Scientist: The target is an SOS-response transcriptional repressor, possibly just one domain of it: MKVNIWKIRNERGLSLDDLELLTGINRNRINRIEQENPKYFPNILELEKIAEALDLKIIDLFDSDYKM

The starting binder is this nanobody: QVQLVESGGALVQPGGSLRLSCAASGFISRYTLARWYRQAPGKEREWVAGMKVKDGSTSYEDSVKGRFTISRDDARNTVYLQMNSLKPEDTAVYYCNVVRREQYWGQGTQVTVSS

Predicted complex (target, then binder):
Amino acid sequence: MKVNIWKIRNERGLSLDDLELLTGINRNRINRIEQENPKYFPNILELEKIAEALDLKIIDLFDSDYKM
Amino acid sequence: QVQLVESGGALVQPGGSLRLSCAASGFISRYTLARWYRQAPGKEREWVAGMKVKDGSTSYEDSVKGRFTISRDDARNTVYLQMNSLKPEDTAVYYCNVVRREQYWGQGTQVTVSS
Repeated sequence: MKVNIWKIRNERGLSLDDLELLTGINRNRINRIEQENPKYFPNILELEKIAEALDLKIIDLFDSDYKM
Repeated sequence: QVQLVESGGALVQPGGSLRLSCAASGFISRYTLARWYRQAPGKEREWVAGMKVKDGSTSYEDSVKGRFTISRDDARNTVYLQMNSLKPEDTAVYYCNVVRREQYWGQGTQVTVSS
């Protein structure tokens, strides 16, 4: 599973502080879940908040062989 | 197709106040985030303030907290920056910015605080 939040955030010119404002998720937590490290992967509720903030669907925030 | 036009920049004395306006060509309610940036001569553009459009939550760069207020008027499709207690270091071109799936910029308005 690959998390795409860093890519989308930077493409839109959003800082970690911007995404904290939009989602209510602490910026240090956002920074950790943007890392491709299994220890820090986002939970489903975090993905929902981020998707709403970015006007996306949850499925747009990650790549997986098991989405299809 | 999003056009943003800033206005209200002026020359003011230290301690003075200004209100900047950013008129949008479309509905402000369609965006997720509205922001103000500034760029002083010889410096990089820096973030000043942001507002979550949905609920009006705001955040500010530390040096402007308590002095600057971002707001909006949905009926006029306008974003504002109220700037109080202005200092010479606030001298810059101020840019309006809005975000949905991409970001959009205005062309800027000059604010000069003369000591």

Where do they meet?

Colleague: At a target patch where Leu14, Leu21, Leu22 and Leu54 lie among charged residues: Arg12, Asp17, Asp18, Glu52 and Asp55. All three binder CDRs make contact. Numbering is sequential along each chain, not by an antibody scheme. Every structure and outcome here is a computed prediction, untested by experiment.

Scientist: What does L33V do, in CDR1?

Colleague: It is predicted to be strongly deleterious. The binder's Leu33 rests against target Asp18 and Leu22, whereas the mutant has no reliable binding pose. Valine may be too short to reach them.

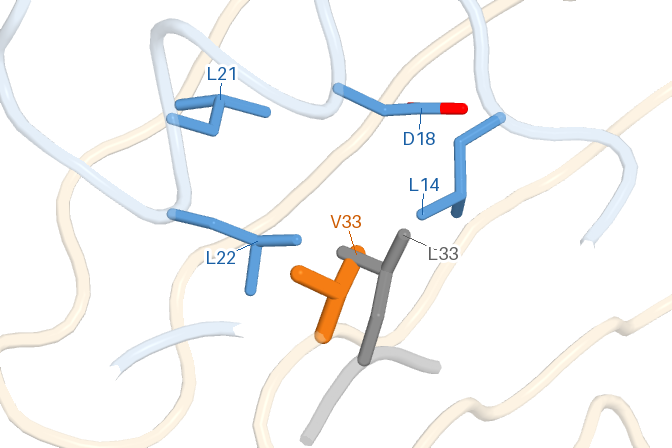
L33V near target Asp18 and Leu22, with the old side chain gray, the new one orange and target residues blue. In every panel, a dashed line is a polar contact in that particular model; only those that persist from model to model count as bonds in the text.

Scientist: And T32A, L33I and R101I together?

Colleague: The calculation heavily disfavors them, and no dependable complex emerges. Besides altering Leu33, they replace the binder's Thr32, which grazes target Leu22 and Ala53, and Arg101, which pairs with target Asp55. The blame can't be divided.

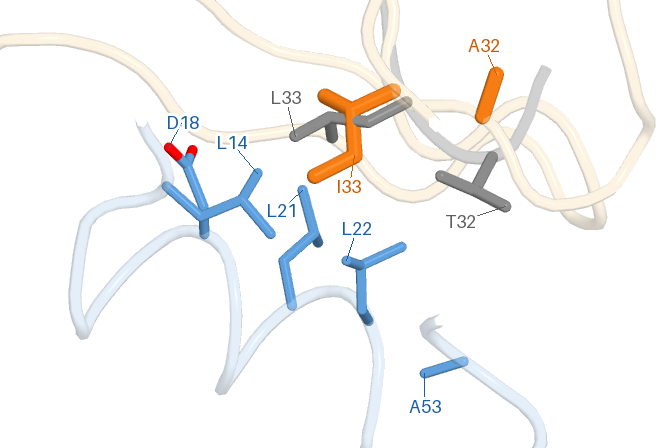
L33I and T32A near target Asp18, Leu22 and Ala53.

Scientist: What about R35A, V99Y and Q103E?

Colleague: The modelled interaction gets much weaker, with no settled pose. In the template, our best design so far, Arg35 forms a salt bridge with target Asp18 and a hydrogen bond to the Gly13 backbone. Alanine can do neither. The binder's Val99 and Gln103, against target Leu14 and Arg12, change too, so any of the three could be responsible.

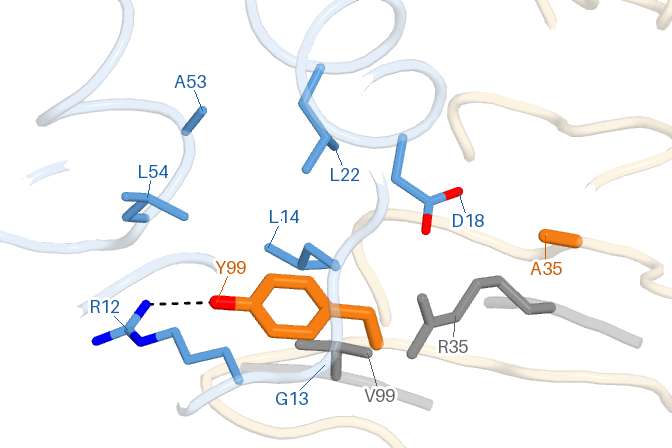
V99Y and R35A near target Gly13, Leu14 and Asp18.

Scientist: S57Y, in CDR2?

Colleague: It is predicted to be very harmful. The binder's Ser57 only brushes target Leu21, yet the mutant finds no convincing pose. A ring may not fit, though so faint a contact explains little.

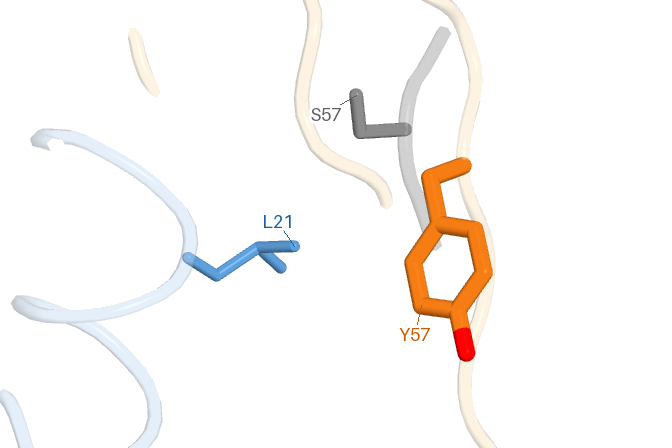
S57Y beside target Leu21.

Scientist: How about S57A, T58V and R101Y?

Colleague: They are predicted to be beneficial, and this mutant becomes the template. In CDR3, Arg101 bridges to target Asp55 but sits close to the equally positive target Arg12. Tyr101 still lies against Arg12 and hydrogen-bonds to Asp55, plausibly without the repulsion. Binder positions 57 and 58 still just skim target Leu21, while Thr32, Ser59 and Gln103 gain packing on target Leu22, Leu21 and Gly13, respectively. No mutation can be credited alone.

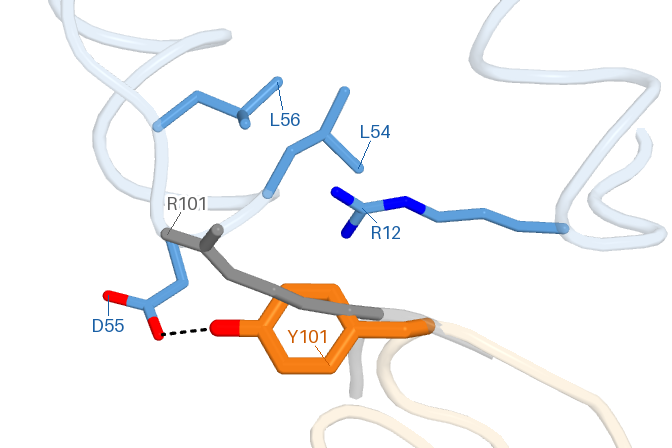
R101Y near target Arg12 and Asp55.

Scientist: What happens with S59N?

Colleague: It is expected to enhance affinity, and it joins the template. The binder's Asn59 packs against target Leu21, as serine does. The larger side chain may fit more snugly, but no new contact accounts for the gain.

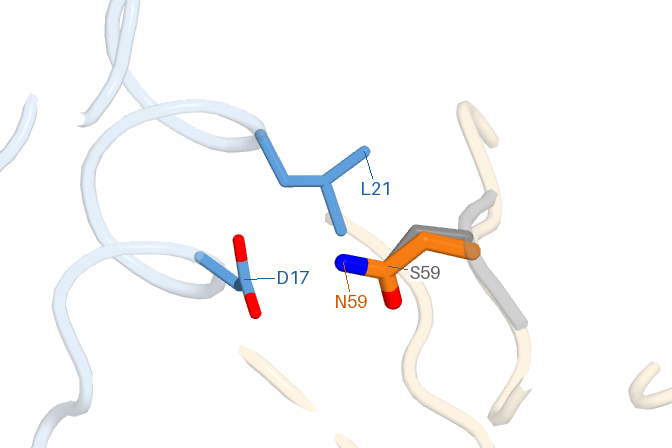
S59N near target Asp17 and Leu21.

Scientist: R35T, V99M and Q103W?

Colleague: That set is strongly disfavored by the calculation, leaving no trustworthy pose. Threonine can't reproduce Arg35's salt bridge to target Asp18, and the larger residues at 99 and 103 might crowd target Leu14, Arg12 and Gly13. These effects can't be separated.

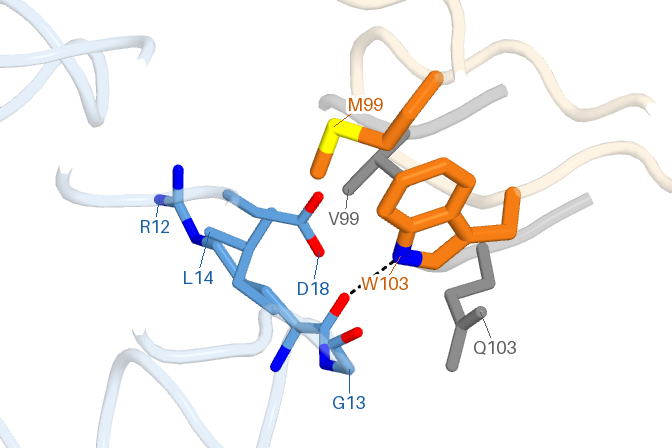
Q103W and V99M near target Arg12, Gly13 and Leu14.

Scientist: And V58L?

Colleague: It is expected to reduce affinity sharply. The binder's Val58 hardly reaches target Leu21, yet with leucine the placement becomes uncertain. The contacts don't explain this.

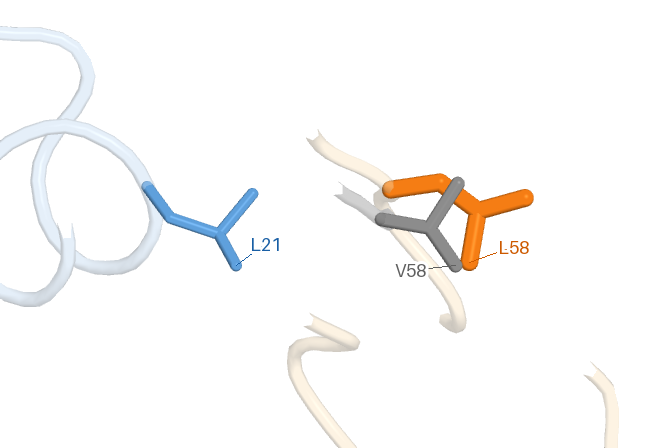
V58L beside target Leu21.

Scientist: Suppose we combine L33V, A57S and N59V.

Colleague: The modelled interaction gets far weaker, with no credible pose. Binder positions 57 and 59 both border target Leu21, but L33V alone is predicted to be very harmful in the starting design, so it may be enough here.

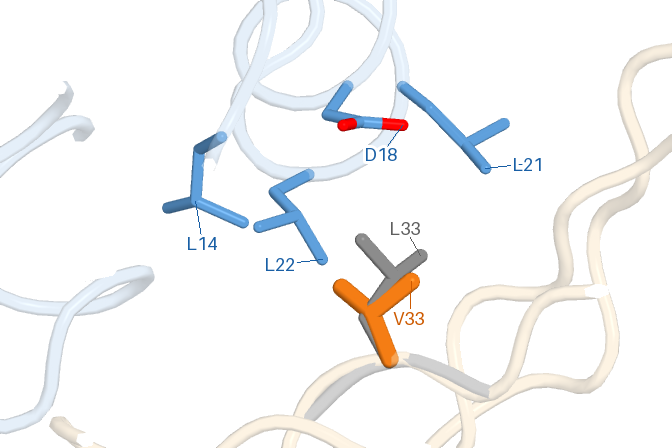
L33V near target Asp18 and Leu22, with the mutant laid onto the template's pose.

Scientist: What does K54R do?

Colleague: It is predicted to be highly deleterious. The binder's Lys54, in CDR2, forms a salt bridge with target Glu52. Arginine keeps the charge but yields no firm pose, so perhaps its broader tip fits poorly.

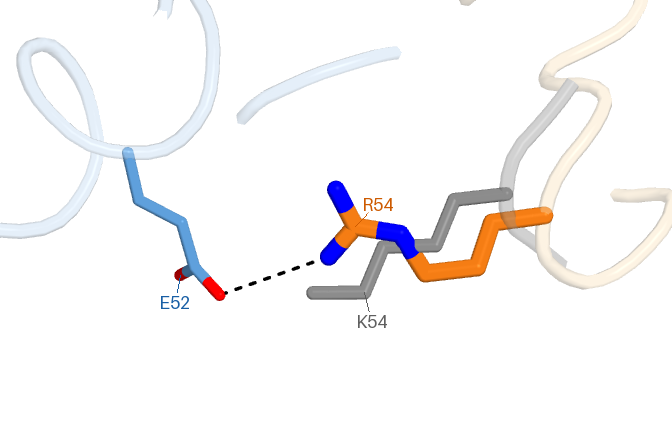
K54R beside target Glu52.

Scientist: And K54Q with V99F and Q103M?

Colleague: A large reduction in affinity is expected, and the pose is again unresolved. Gln54 lacks the charge to pair with target Glu52, while the other mutations alter what meets target Leu14, Arg12 and Gly13. Each is a possible cause.

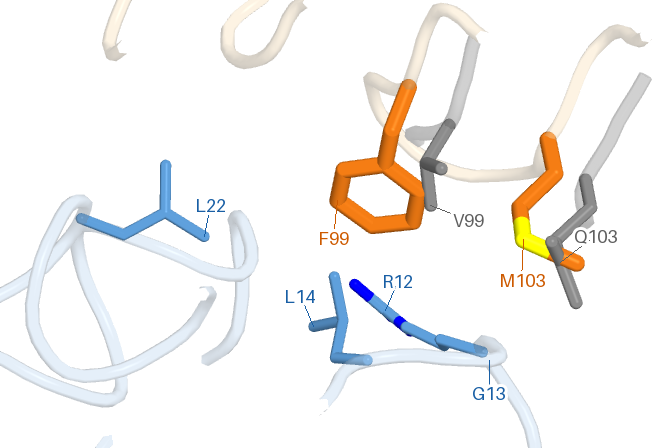
V99F and Q103M near target Arg12, Gly13 and Leu14.

Scientist: What about T32I?

Colleague: It is predicted to be helpful, and is carried into the template. The binder's Thr32 makes only light contact around target Leu22 and Ala53, whereas Ile32 packs against both Leu22 and Leu54. Replacing a hydroxyl with more hydrocarbon probably suits those leucines. The binder's Tyr101 also gains a hydrogen bond to the target Asp55 backbone, while Gln103 loses its contact with target Gly13.

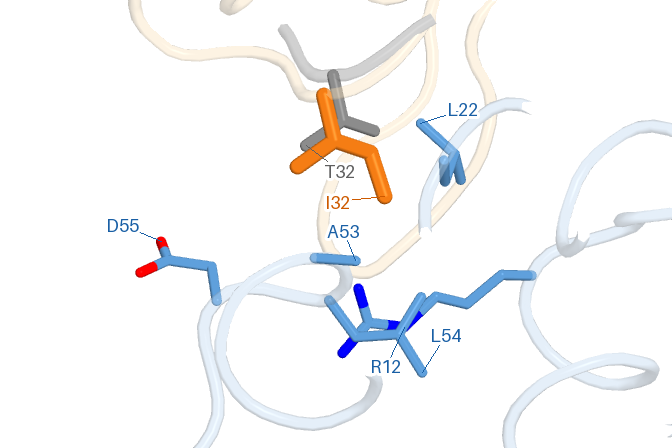
T32I near target Leu22, Ala53 and Leu54.

Scientist: N59R?

Colleague: It is predicted to be neutral, so the template keeps Asn59. Arginine gives up packing on target Leu21, leans on Asp17 instead, and forms salt bridges with Asp17 and Asp18. These may only offset the lost contact, since pairing charges carries a cost in shedding water.

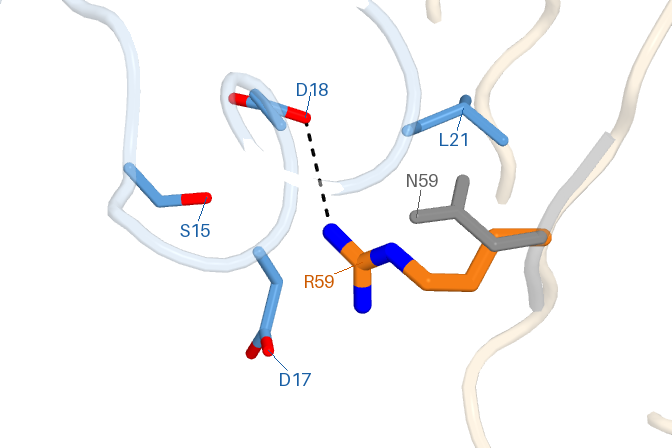
N59R near target Asp17, Asp18 and Leu21.

Scientist: How do G50I, A57S and V58I fare?

Colleague: The calculation disfavors them by a wide margin. All three binder positions start out scarcely touching target Leu21. Ile50 and Ser57 now pack against it, while Ile58 stays marginal. Added contact evidently needn't help, and it doesn't reveal the cause of the loss.

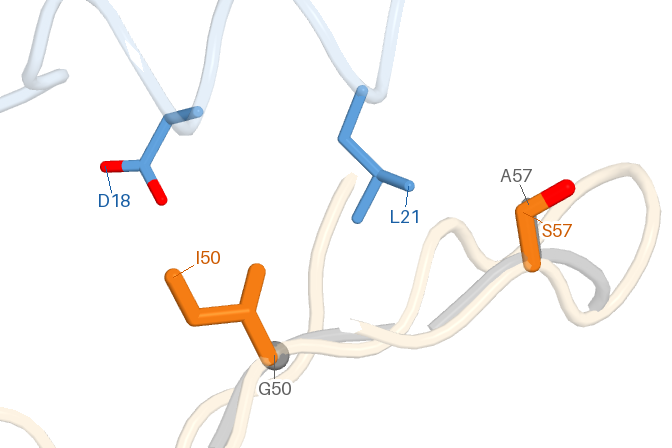
G50I and A57S near target Asp18 and Leu21.

Scientist: And I32K, K52N and V58F?

Colleague: They are predicted to be harmful. The binder's Lys32 keeps target Leu22 and gains a salt bridge to Asp55 and a hydrogen bond to the Glu52 backbone, but loses Leu54. The binder's Lys52 packs on target Leu21 and Leu22 and bonds to the Leu22 backbone, whereas Asn52 only bonds to the Leu21 backbone. Elsewhere in the binder, Phe58 stays peripheral, Leu33 picks up target Leu21, and Tyr101 loses its bond to the target Asp55 backbone. Lost nonpolar packing may outweigh the new contacts, though no mutation is isolated.

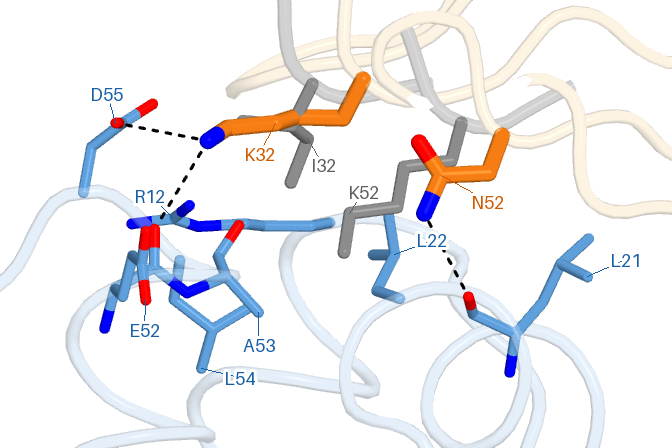
I32K and K52N near target Leu21, Leu22, Glu52, Leu54 and Asp55.

Scientist: What does L33R do?

Colleague: The modelled interaction gets much weaker, and no clear pose remains. Although target Asp18 offers an opposite charge, the binder's Leu33 also packs on target Leu22. Together with L33V, this suggests the spot needs leucine's nonpolar shape.

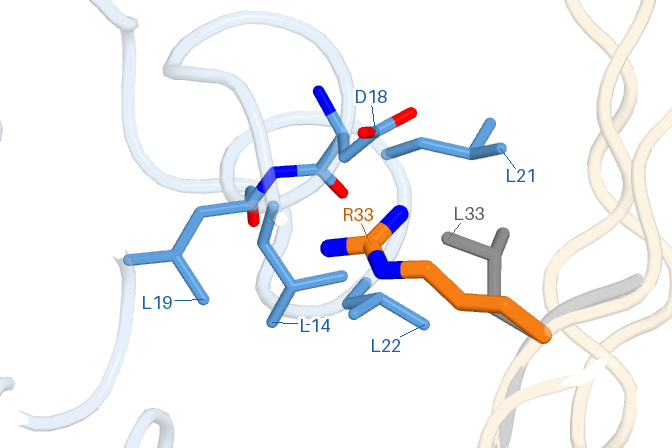
L33R near target Asp18 and Leu22, with the mutant laid onto the template's pose.

Scientist: K54P?

Colleague: It is expected to reduce affinity. The salt bridge to target Glu52 disappears, and the binder's Pro54 makes no lasting contact. The bridge probably helps, but the penalty is smaller than for K54R, so charge can't be the whole explanation.

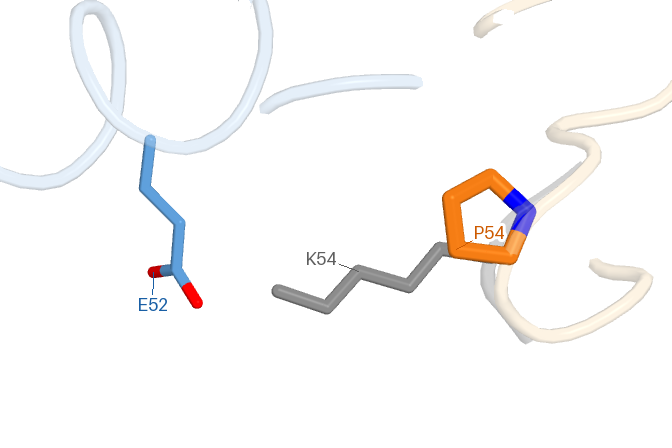
K54P beside target Glu52.

Scientist: What about R35G?

Colleague: It is predicted to be severely deleterious. The binder's links from position 35 to target Asp18 and Gly13 vanish, and it adopts a different pose. This single mutation suggests that Arg35 anchors the orientation.

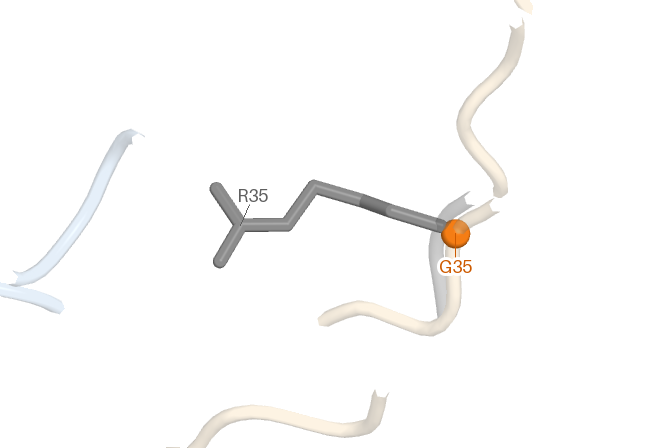
R35G, with the template laid onto the new pose and no target residue close enough to draw.

Scientist: And R35Q?

Colleague: It is strongly disfavored by the calculation. Glutamine can donate hydrogen bonds, yet it holds neither target Gly13 nor Asp18, and the pose changes. Arginine's reach and charge both seem likely to matter.

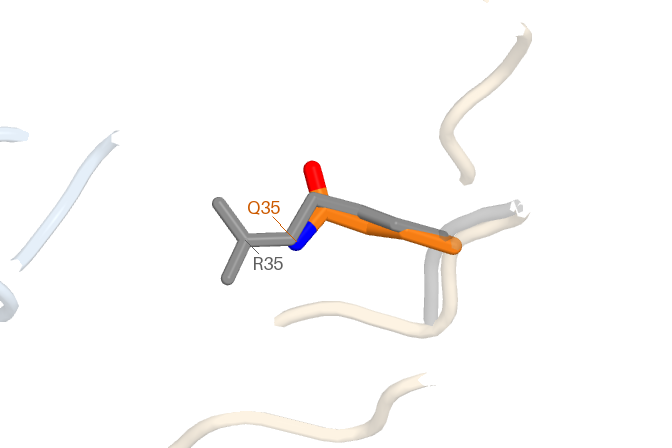
R35Q, with the template laid onto the new pose and no target residue near enough to show.

Scientist: Which design comes out best?

Colleague: The one carrying T32I, S57A, T58V, S59N and R101Y. It is predicted to be far better than the start, with a confidently modelled interface: QVQLVESGGALVQPGGSLRLSCAASGFISRYILARWYRQAPGKEREWVAGMKVKDGAVNYEDSVKGRFTISRDDARNTVYLQMNSLKPEDTAVYYCNVVRYEQYWGQGTQVTVSS

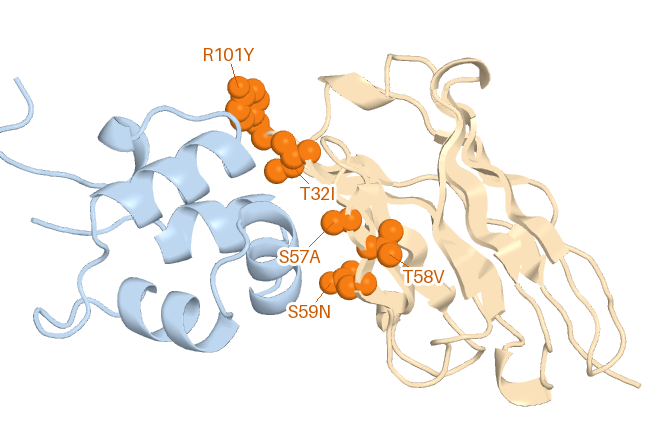
The final complex, with the target pale blue, the binder pale orange and side chains that differ from the start as orange spheres.

Scientist: So what does this target want from a binder?

Colleague: The predictions favor nonpolar cover for its leucines, flanked by well-placed polar contacts. In CDR1, that means Ile32 against target Leu22 and Leu54, Leu33 against Asp18 and Leu22, and Arg35 holding Asp18 and the Gly13 backbone. In CDR2, Lys52 lies across target Leu21 and Leu22, Lys54 pairs with Glu52, and Asn59 rests on Leu21. In CDR3, Val99 meets target Arg12 and Leu14, Arg100 bridges to Asp55, and the uncharged Tyr101 packs on Arg12 while hydrogen-bonding to Asp55. The evidence for binder positions 52, 99 and 101 comes from combined mutations, and position 100 is never varied.

The predictions argue against replacing the binder's Leu33, Arg35 or Lys54, even with similar residues, and against tyrosine at 57 or leucine at 58. Nor do they favor trading packing on the target's leucines for extra salt bridges.